# Side-chain changes in a minibinder for the G domain of Obg

The binder covers a mixed surface on the G domain of the GTPase Obg from Chlorobaculum parvum. Strands supply a largely hydrophobic floor, a long loop presents aromatic side chains and exposed backbone, and a helix adds histidine and arginine at one edge. The binder itself has 76 residues and meets this surface mainly through the first two of its three helices.

Target sequence: ADVGLVGFPNAGKSTLISVFSAARPKIADYPFTTLVPNLGIVRYDDYKSFVMADIPGIIEGAAEGRGLGIQFLRHIQRTKTLLVMVPSDSADIAAEYATLLRELEKFDASLLSKPRLAVITKMDIAPEDFAIPELEPGIKVIAISSVAGQGLKALKDELWRQIS

Starting binder: MTEEERRLFENVRHIVKEMALFMKIIKYLNPQDTDEQMEEDMKHVVDQVLEYHDPELLPYADEFFEIMIERYRELQ

Predicted starting complex, target first:
Amino acid sequence: ADVGLVGFPNAGKSTLISVFSAARPKIADYPFTTLVPNLGIVRYDDYKSFVMADIPGIIEGAAEGRGLGIQFLRHIQRTKTLLVMVPSDSADIAAEYATLLRELEKFDASLLSKPRLAVITKMDIAPEDFAIPELEPGIKVIAISSVAGQGLKALKDELWRQIS
Amino acid sequence: MTEEERRLFENVRHIVKEMALFMKIIKYLNPQDTDEQMEEDMKHVVDQVLEYHDPELLPYADEFFEIMIERYRELQ
């Protein structure tokens, strides 16, 4: 994938893929398993598209290494940019962000060298005085609401800049 | 082909090569599936990409299928 999504359940990963994607091809019809990455094809402009995918297994602690580690590792290593997603209603946004980075490191320490971008999701439910806390020096942080369509152009522009 | 078609073609070439990576992962998750089944699925993926993303490129479906299969076979 060009962009890999990283976030706890309910961070809005599936919703973002749904609202960003111009096409979501059915990859496989497998009656015995549901471990298929959630992915979408995002059109940036008429001639520029990229693939965005939820990377399952990183946050659940890929310590369950049942033969998935090496193939998921190769997939993740080919990802150009990671989008780290934290919802606005997190009890502690900075702590959640730090935890997600720690989970990436446990999976494969080289992932911390990969380009990344932070997004704060669910801004439609954020209070009026909501302030984005400091996450890490130099990190680009974009606030969005997928359901309200807020911040999506800015996010798409920044993702394209990082992967192109 | 026209310049416009060439630009669309290169965009779709990138997409199908990225899809081949997902097909490889799915094969590892479902080792009971044969390579012939995976190839049939890849043909359906190409058709879906063209139909819903760039239908003007439908005449090139066989070429995109070969691009996707070649990439799939290269991946480990």

All structures and outcomes here reflect how a structure prediction model sees the interface; none comes from an experiment. Each mutant is made from and compared with the reference, meaning the best design so far.

## Leucine in place of Met19

Met19, in the binder's first helix, rests against the target's strand residues Leu39 and Val51. Leucine here is predicted to impair binding severely, and the starting design remains the reference.

The mutant cannot be placed reliably on the target, leaving no new contacts to interpret. Both side chains are hydrophobic, so methionine's reach and flexibility may be what matters.

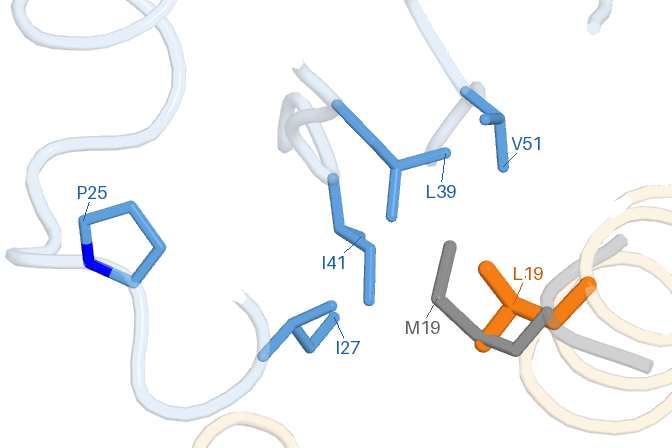
Leucine (orange) in place of the binder's Met19 (gray), with target residues including Leu39, Ile41 and Val51 in blue. These views use one predicted model apiece and draw its polar contacts as dashes; the text counts only contacts that most of the models share.

## Tyrosine in place of His53

His53, in the binder's second helix, touches target Ile41 and Arg43 and hydrogen-bonds to Arg43 and Ser49. With tyrosine, the mutant comes out far behind in the prediction, so histidine stays.

No trustworthy bound arrangement emerges. The larger ring probably cannot reproduce histidine's hydrogen-bond geometry against the strands.

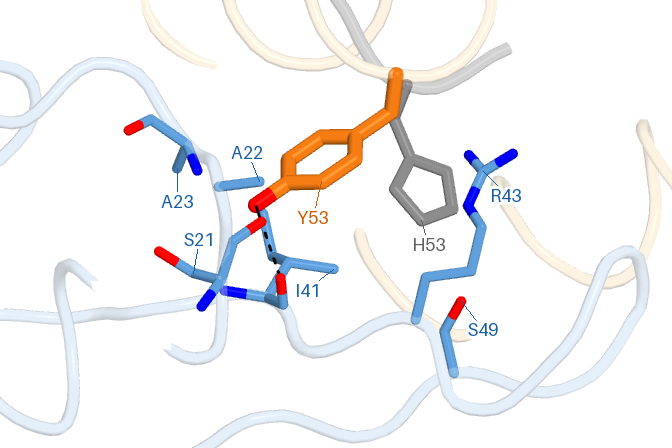
Tyrosine in place of binder His53, shown with target Ala23, Ile41, Arg43 and Ser49.

## Glutamine in place of Tyr52

The neighboring binder residue, Tyr52, only grazes Ala22 and Ala23 in the target's long loop. Glutamine is predicted to improve binding, and this mutant becomes the reference.

Gln52 lies against target Ala23 and hydrogen-bonds to the backbone of Arg24. A flexible amide seems better suited to this exposed backbone than a bulky ring.

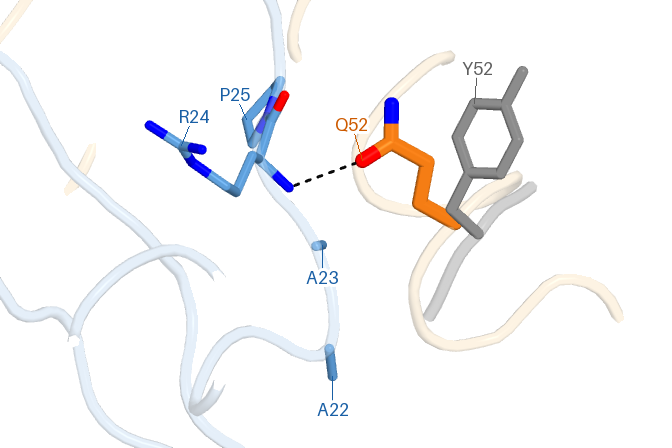
Glutamine in place of binder Tyr52, beside target Ala22, Ala23, Arg24 and Pro25.

## Aspartate in place of Asn11

From the binder's first helix, Asn11 contacts target Tyr47, Lys48 and Ser49, hydrogen-bonding to both the backbone and side chain of the serine. The prediction puts the aspartate mutant far behind, and the change is dropped.

Its position on the target is too uncertain to yield contacts. Aspartate has nearly the shape of asparagine, but its side chain is charged and cannot donate a hydrogen bond, which may spoil the pairing with the serine.

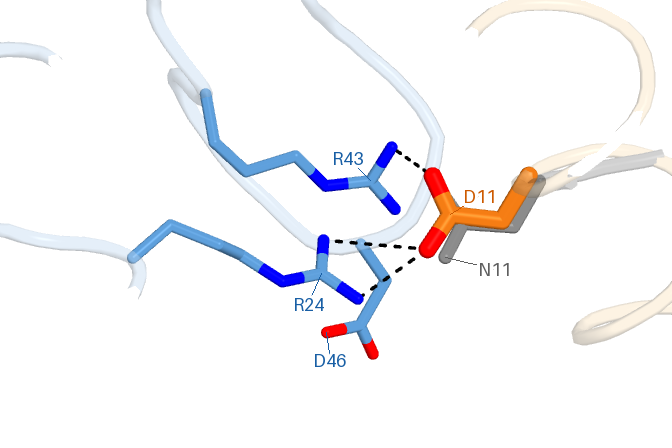
Aspartate in place of binder Asn11, with the old binder overlaid on the new pose and target Arg24, Arg43 and Asp46 drawn.

## Aspartate in place of Leu21 and valine in place of Lys24

Both binder positions lie in the first helix: Leu21 brushes target His75 and Arg78, while Lys24 leans on His75. Together the changes are predicted to improve binding, and both are carried forward.

Asp21 forms a salt bridge with target Arg78, and Val24 meets target Gln71. Adding an acid and removing a base plausibly suits this positively charged patch, although neither change is tested alone.

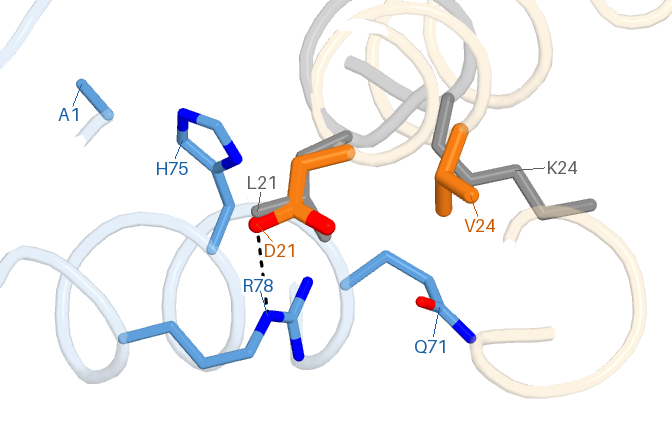
Aspartate in place of binder Leu21 and valine in place of Lys24, with target Ala1, Gln71, His75 and Arg78.

## Leucine in place of Asp41

Asp41, in the binder's second helix, makes only glancing contact with target Ile27. The leucine mutant comes out ahead in the prediction and takes over as the reference.

Leu41 nestles against target Ile27 and Tyr30. The likely benefit is that a nonpolar side chain covers these loop residues without the cost of stripping water from a charge.

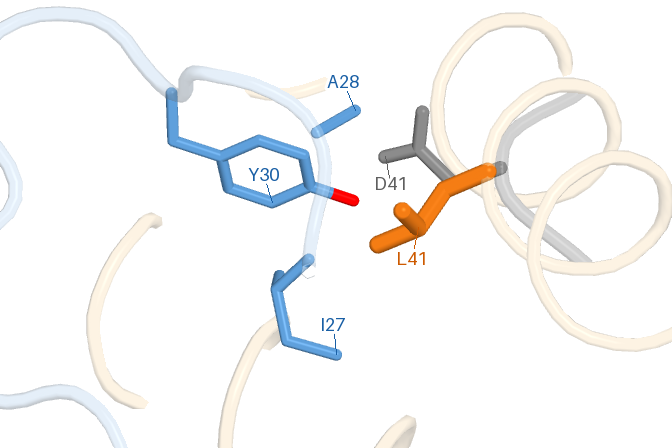
Leucine in place of binder Asp41, near target Ile27, Ala28 and Tyr30.

## Leucine in place of Asn30 and glutamine in place of Asp54

These positions sit in separate binder loops, where Asn30 touches target Thr33 and Asp54 forms a salt bridge with target Arg43. Predicted binding is about the same after both changes, so neither is kept.

Leu30 reaches target Phe32, but Gln54 loses the salt bridge and binder Leu41 loses its loop contacts. Gains and losses may cancel.

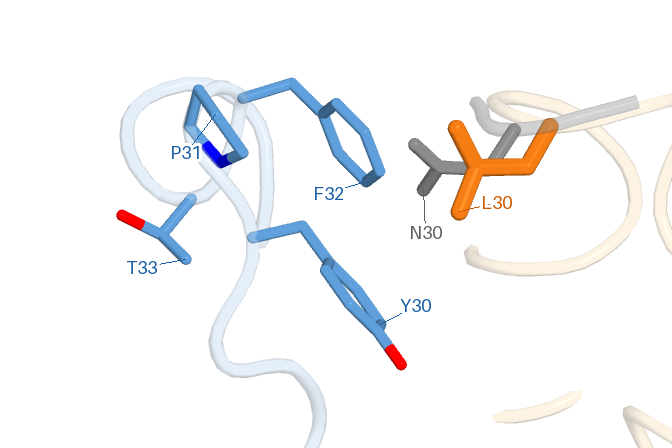
Leucine in place of binder Asn30, with target Tyr30, Pro31, Phe32 and Thr33.

## Valine in place of Arg7

Arg7, early in the binder's first helix, lies against target Tyr47. Valine is predicted to impair binding greatly, and the reference keeps arginine.

Val7 still touches the tyrosine, so the local contacts do not explain so large an effect. Binder Asn11 does lose its packing against target Ser49, and valine's poor fit to helical structure could also contribute.

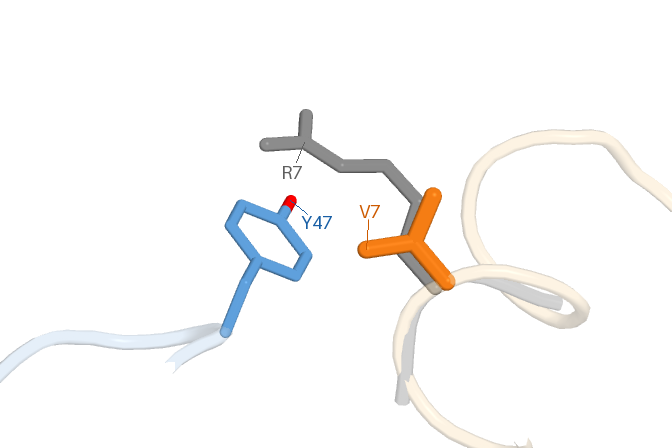
Valine in place of binder Arg7, next to target Tyr47.

## Lysine in place of Glu4

One turn earlier, binder Glu4 also touches target Tyr47. With lysine, the design comes out slightly ahead in the prediction and becomes the reference.

Lys4 keeps that contact, while distant binder residues Asp33 and Gln37 pick up target Phe32. No new salt bridge appears, and the reason for the small gain is unclear.

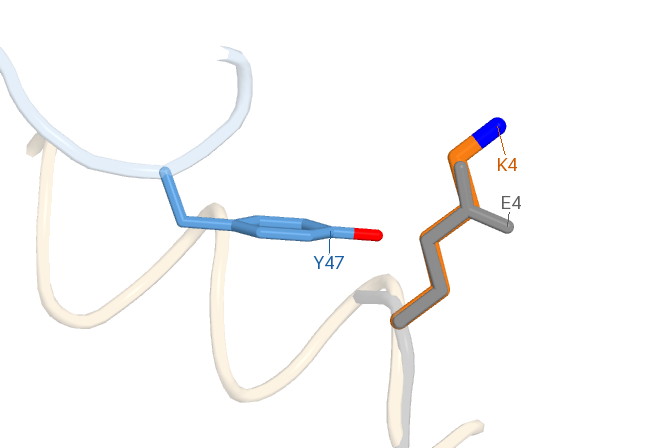
Lysine in place of binder Glu4, next to target Tyr47.

## Tyrosine in place of Asn30 and leucine in place of Asp33

In the binder's first loop, Asn30 touches target Thr33 and hydrogen-bonds to Thr34 and Leu35. Binder Asp33 touches target Phe32 and hydrogen-bonds to Thr33. The double mutant comes out roughly level in the prediction, leaving the reference as it is.

Both new side chains settle against target Phe32, and the old hydrogen bonds disappear. Nonpolar contact may simply compensate for the polar contact given up.

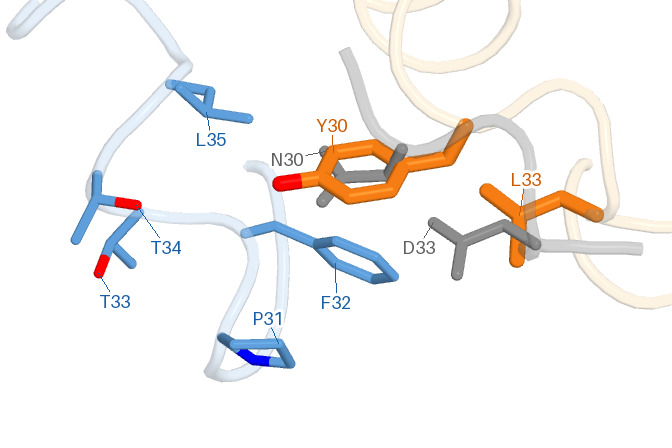
Tyrosine in place of binder Asn30 and leucine in place of Asp33, along the target loop from Pro31 to Leu35.

## Valine in place of Phe22

Phe22, in the binder's first helix, reaches target Ala1, Pro37, Leu39, Val51, Ala53 and His75. Valine is predicted to improve binding slightly, and the change is kept.

Val22 hardly reaches the target, but binder Glu18 gains a salt bridge with target Lys80, and binder Met19 regains contact with target Val51. Removing the ring may let the helix settle differently: a residue with many contacts is not necessarily indispensable.

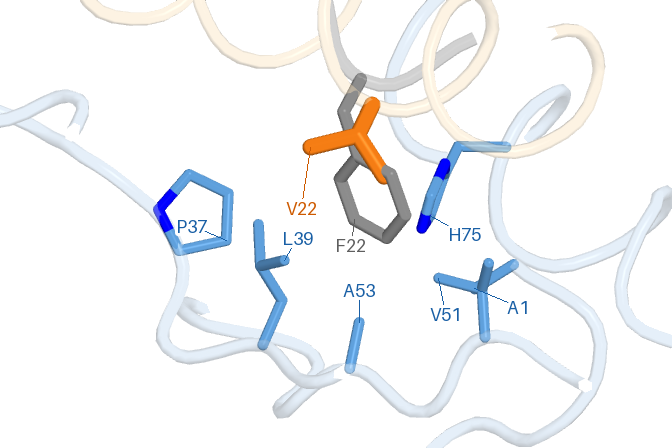
Valine in place of binder Phe22, with target Pro37, Leu39, Val51 and His75 among the residues drawn.

## Glutamate in place of Asp21

Binder Asp21 now hydrogen-bonds to target His75 and the backbone of Ala1, besides its salt bridge with Arg78. Lengthening it to glutamate leaves predicted binding essentially unchanged, and aspartate stays.

Glu21 keeps the backbone bond and still touches target Arg78, but loses the salt bridge and the bond to histidine. Negative charge in this area may matter more than the exact pairing.

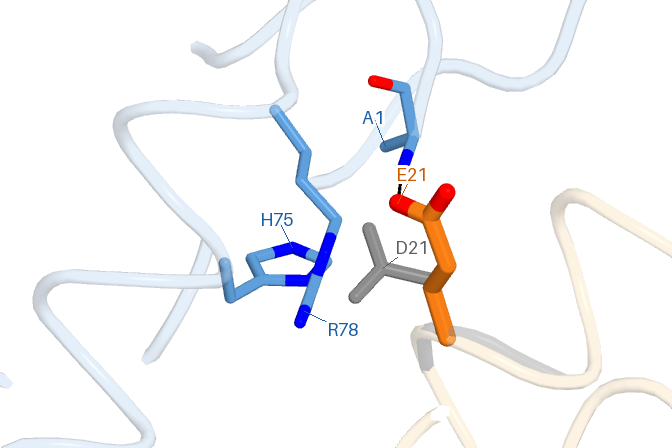
Glutamate in place of binder Asp21, with target Ala1, His75 and Arg78.

## Lysine in place of Gln37

Gln37, early in the binder's second helix, rests on target Phe32. The prediction places the lysine mutant about even with the reference, so it is not adopted.

Lys37 instead contacts target Tyr30 and hydrogen-bonds to the backbone of Pro31. This looks like an equal trade along the same loop.

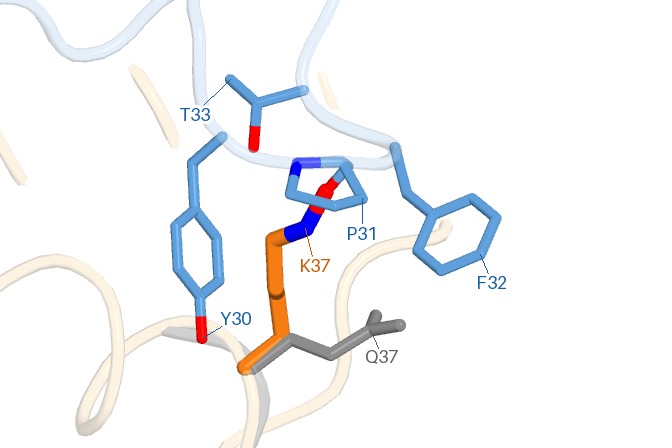
Lysine in place of binder Gln37, with target Tyr30, Pro31, Phe32 and Thr33.

## Tryptophan in place of Ile25

Ile25, in the binder's first helix, sits against Gln71, Phe72 and His75 of the target's helix. Tryptophan is predicted neither to improve nor to impair binding appreciably, and isoleucine remains.

Trp25 keeps target Phe72 and His75 and exchanges Gln71 for Pro37. The site seems to have room for the ring, though small contact losses elsewhere may offset any benefit.

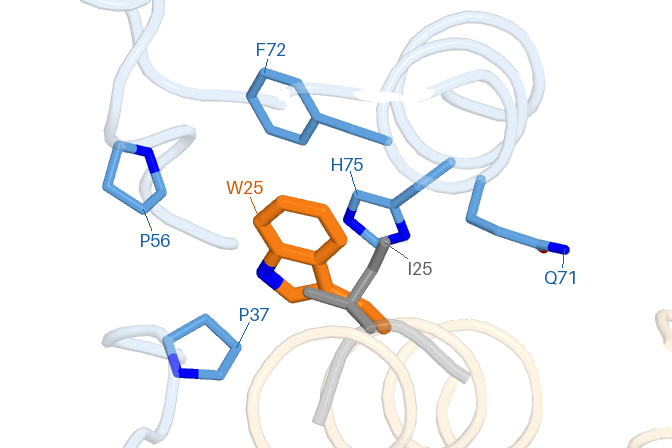
Tryptophan in place of binder Ile25, with target Pro37, Pro56, Gln71, Phe72 and His75.

## The best design and what the target favors

The best design is the reference established by valine in place of Phe22. It carries Lys4, Asp21, Val22, Val24, Leu41 and Gln52, and comes out far ahead of the start in the prediction, with a confidently modelled interface.

Final binder: MTEKERRLFENVRHIVKEMADVMVIIKYLNPQDTDEQMEELMKHVVDQVLEQHDPELLPYADEFFEIMIERYRELQ

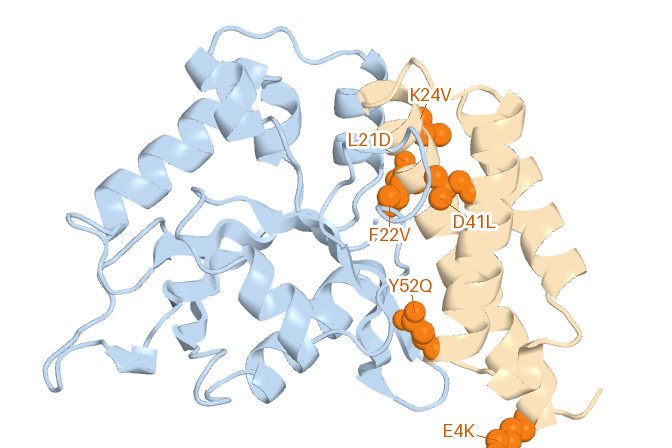
The final complex, with the target pale blue, the binder pale orange and side chains that differ from the start as orange spheres.

The predictions are most demanding around the target's strands and the adjoining Tyr47. There they favor a flexible methionine at binder position 19, hydrogen-bonding asparagine at 11 and histidine at 53, and arginine at 7. Only one substitute is tested at each, but leucine at 19, aspartate at 11, tyrosine at 53 and valine at 7 are all changes to avoid, however conservative some appear.

Along the target's long loop, the predictions favor an amide at binder position 52 to meet exposed backbone and a hydrophobic side chain at 41. Facing the target's helix, they favor an acid at binder position 21 together with valine at 24. Valine at 22 and lysine at 4 are milder preferences. The substitutions at binder positions 25 and 37, and the paired ones involving 30, 33 and 54, are tolerated but bring no predicted gain.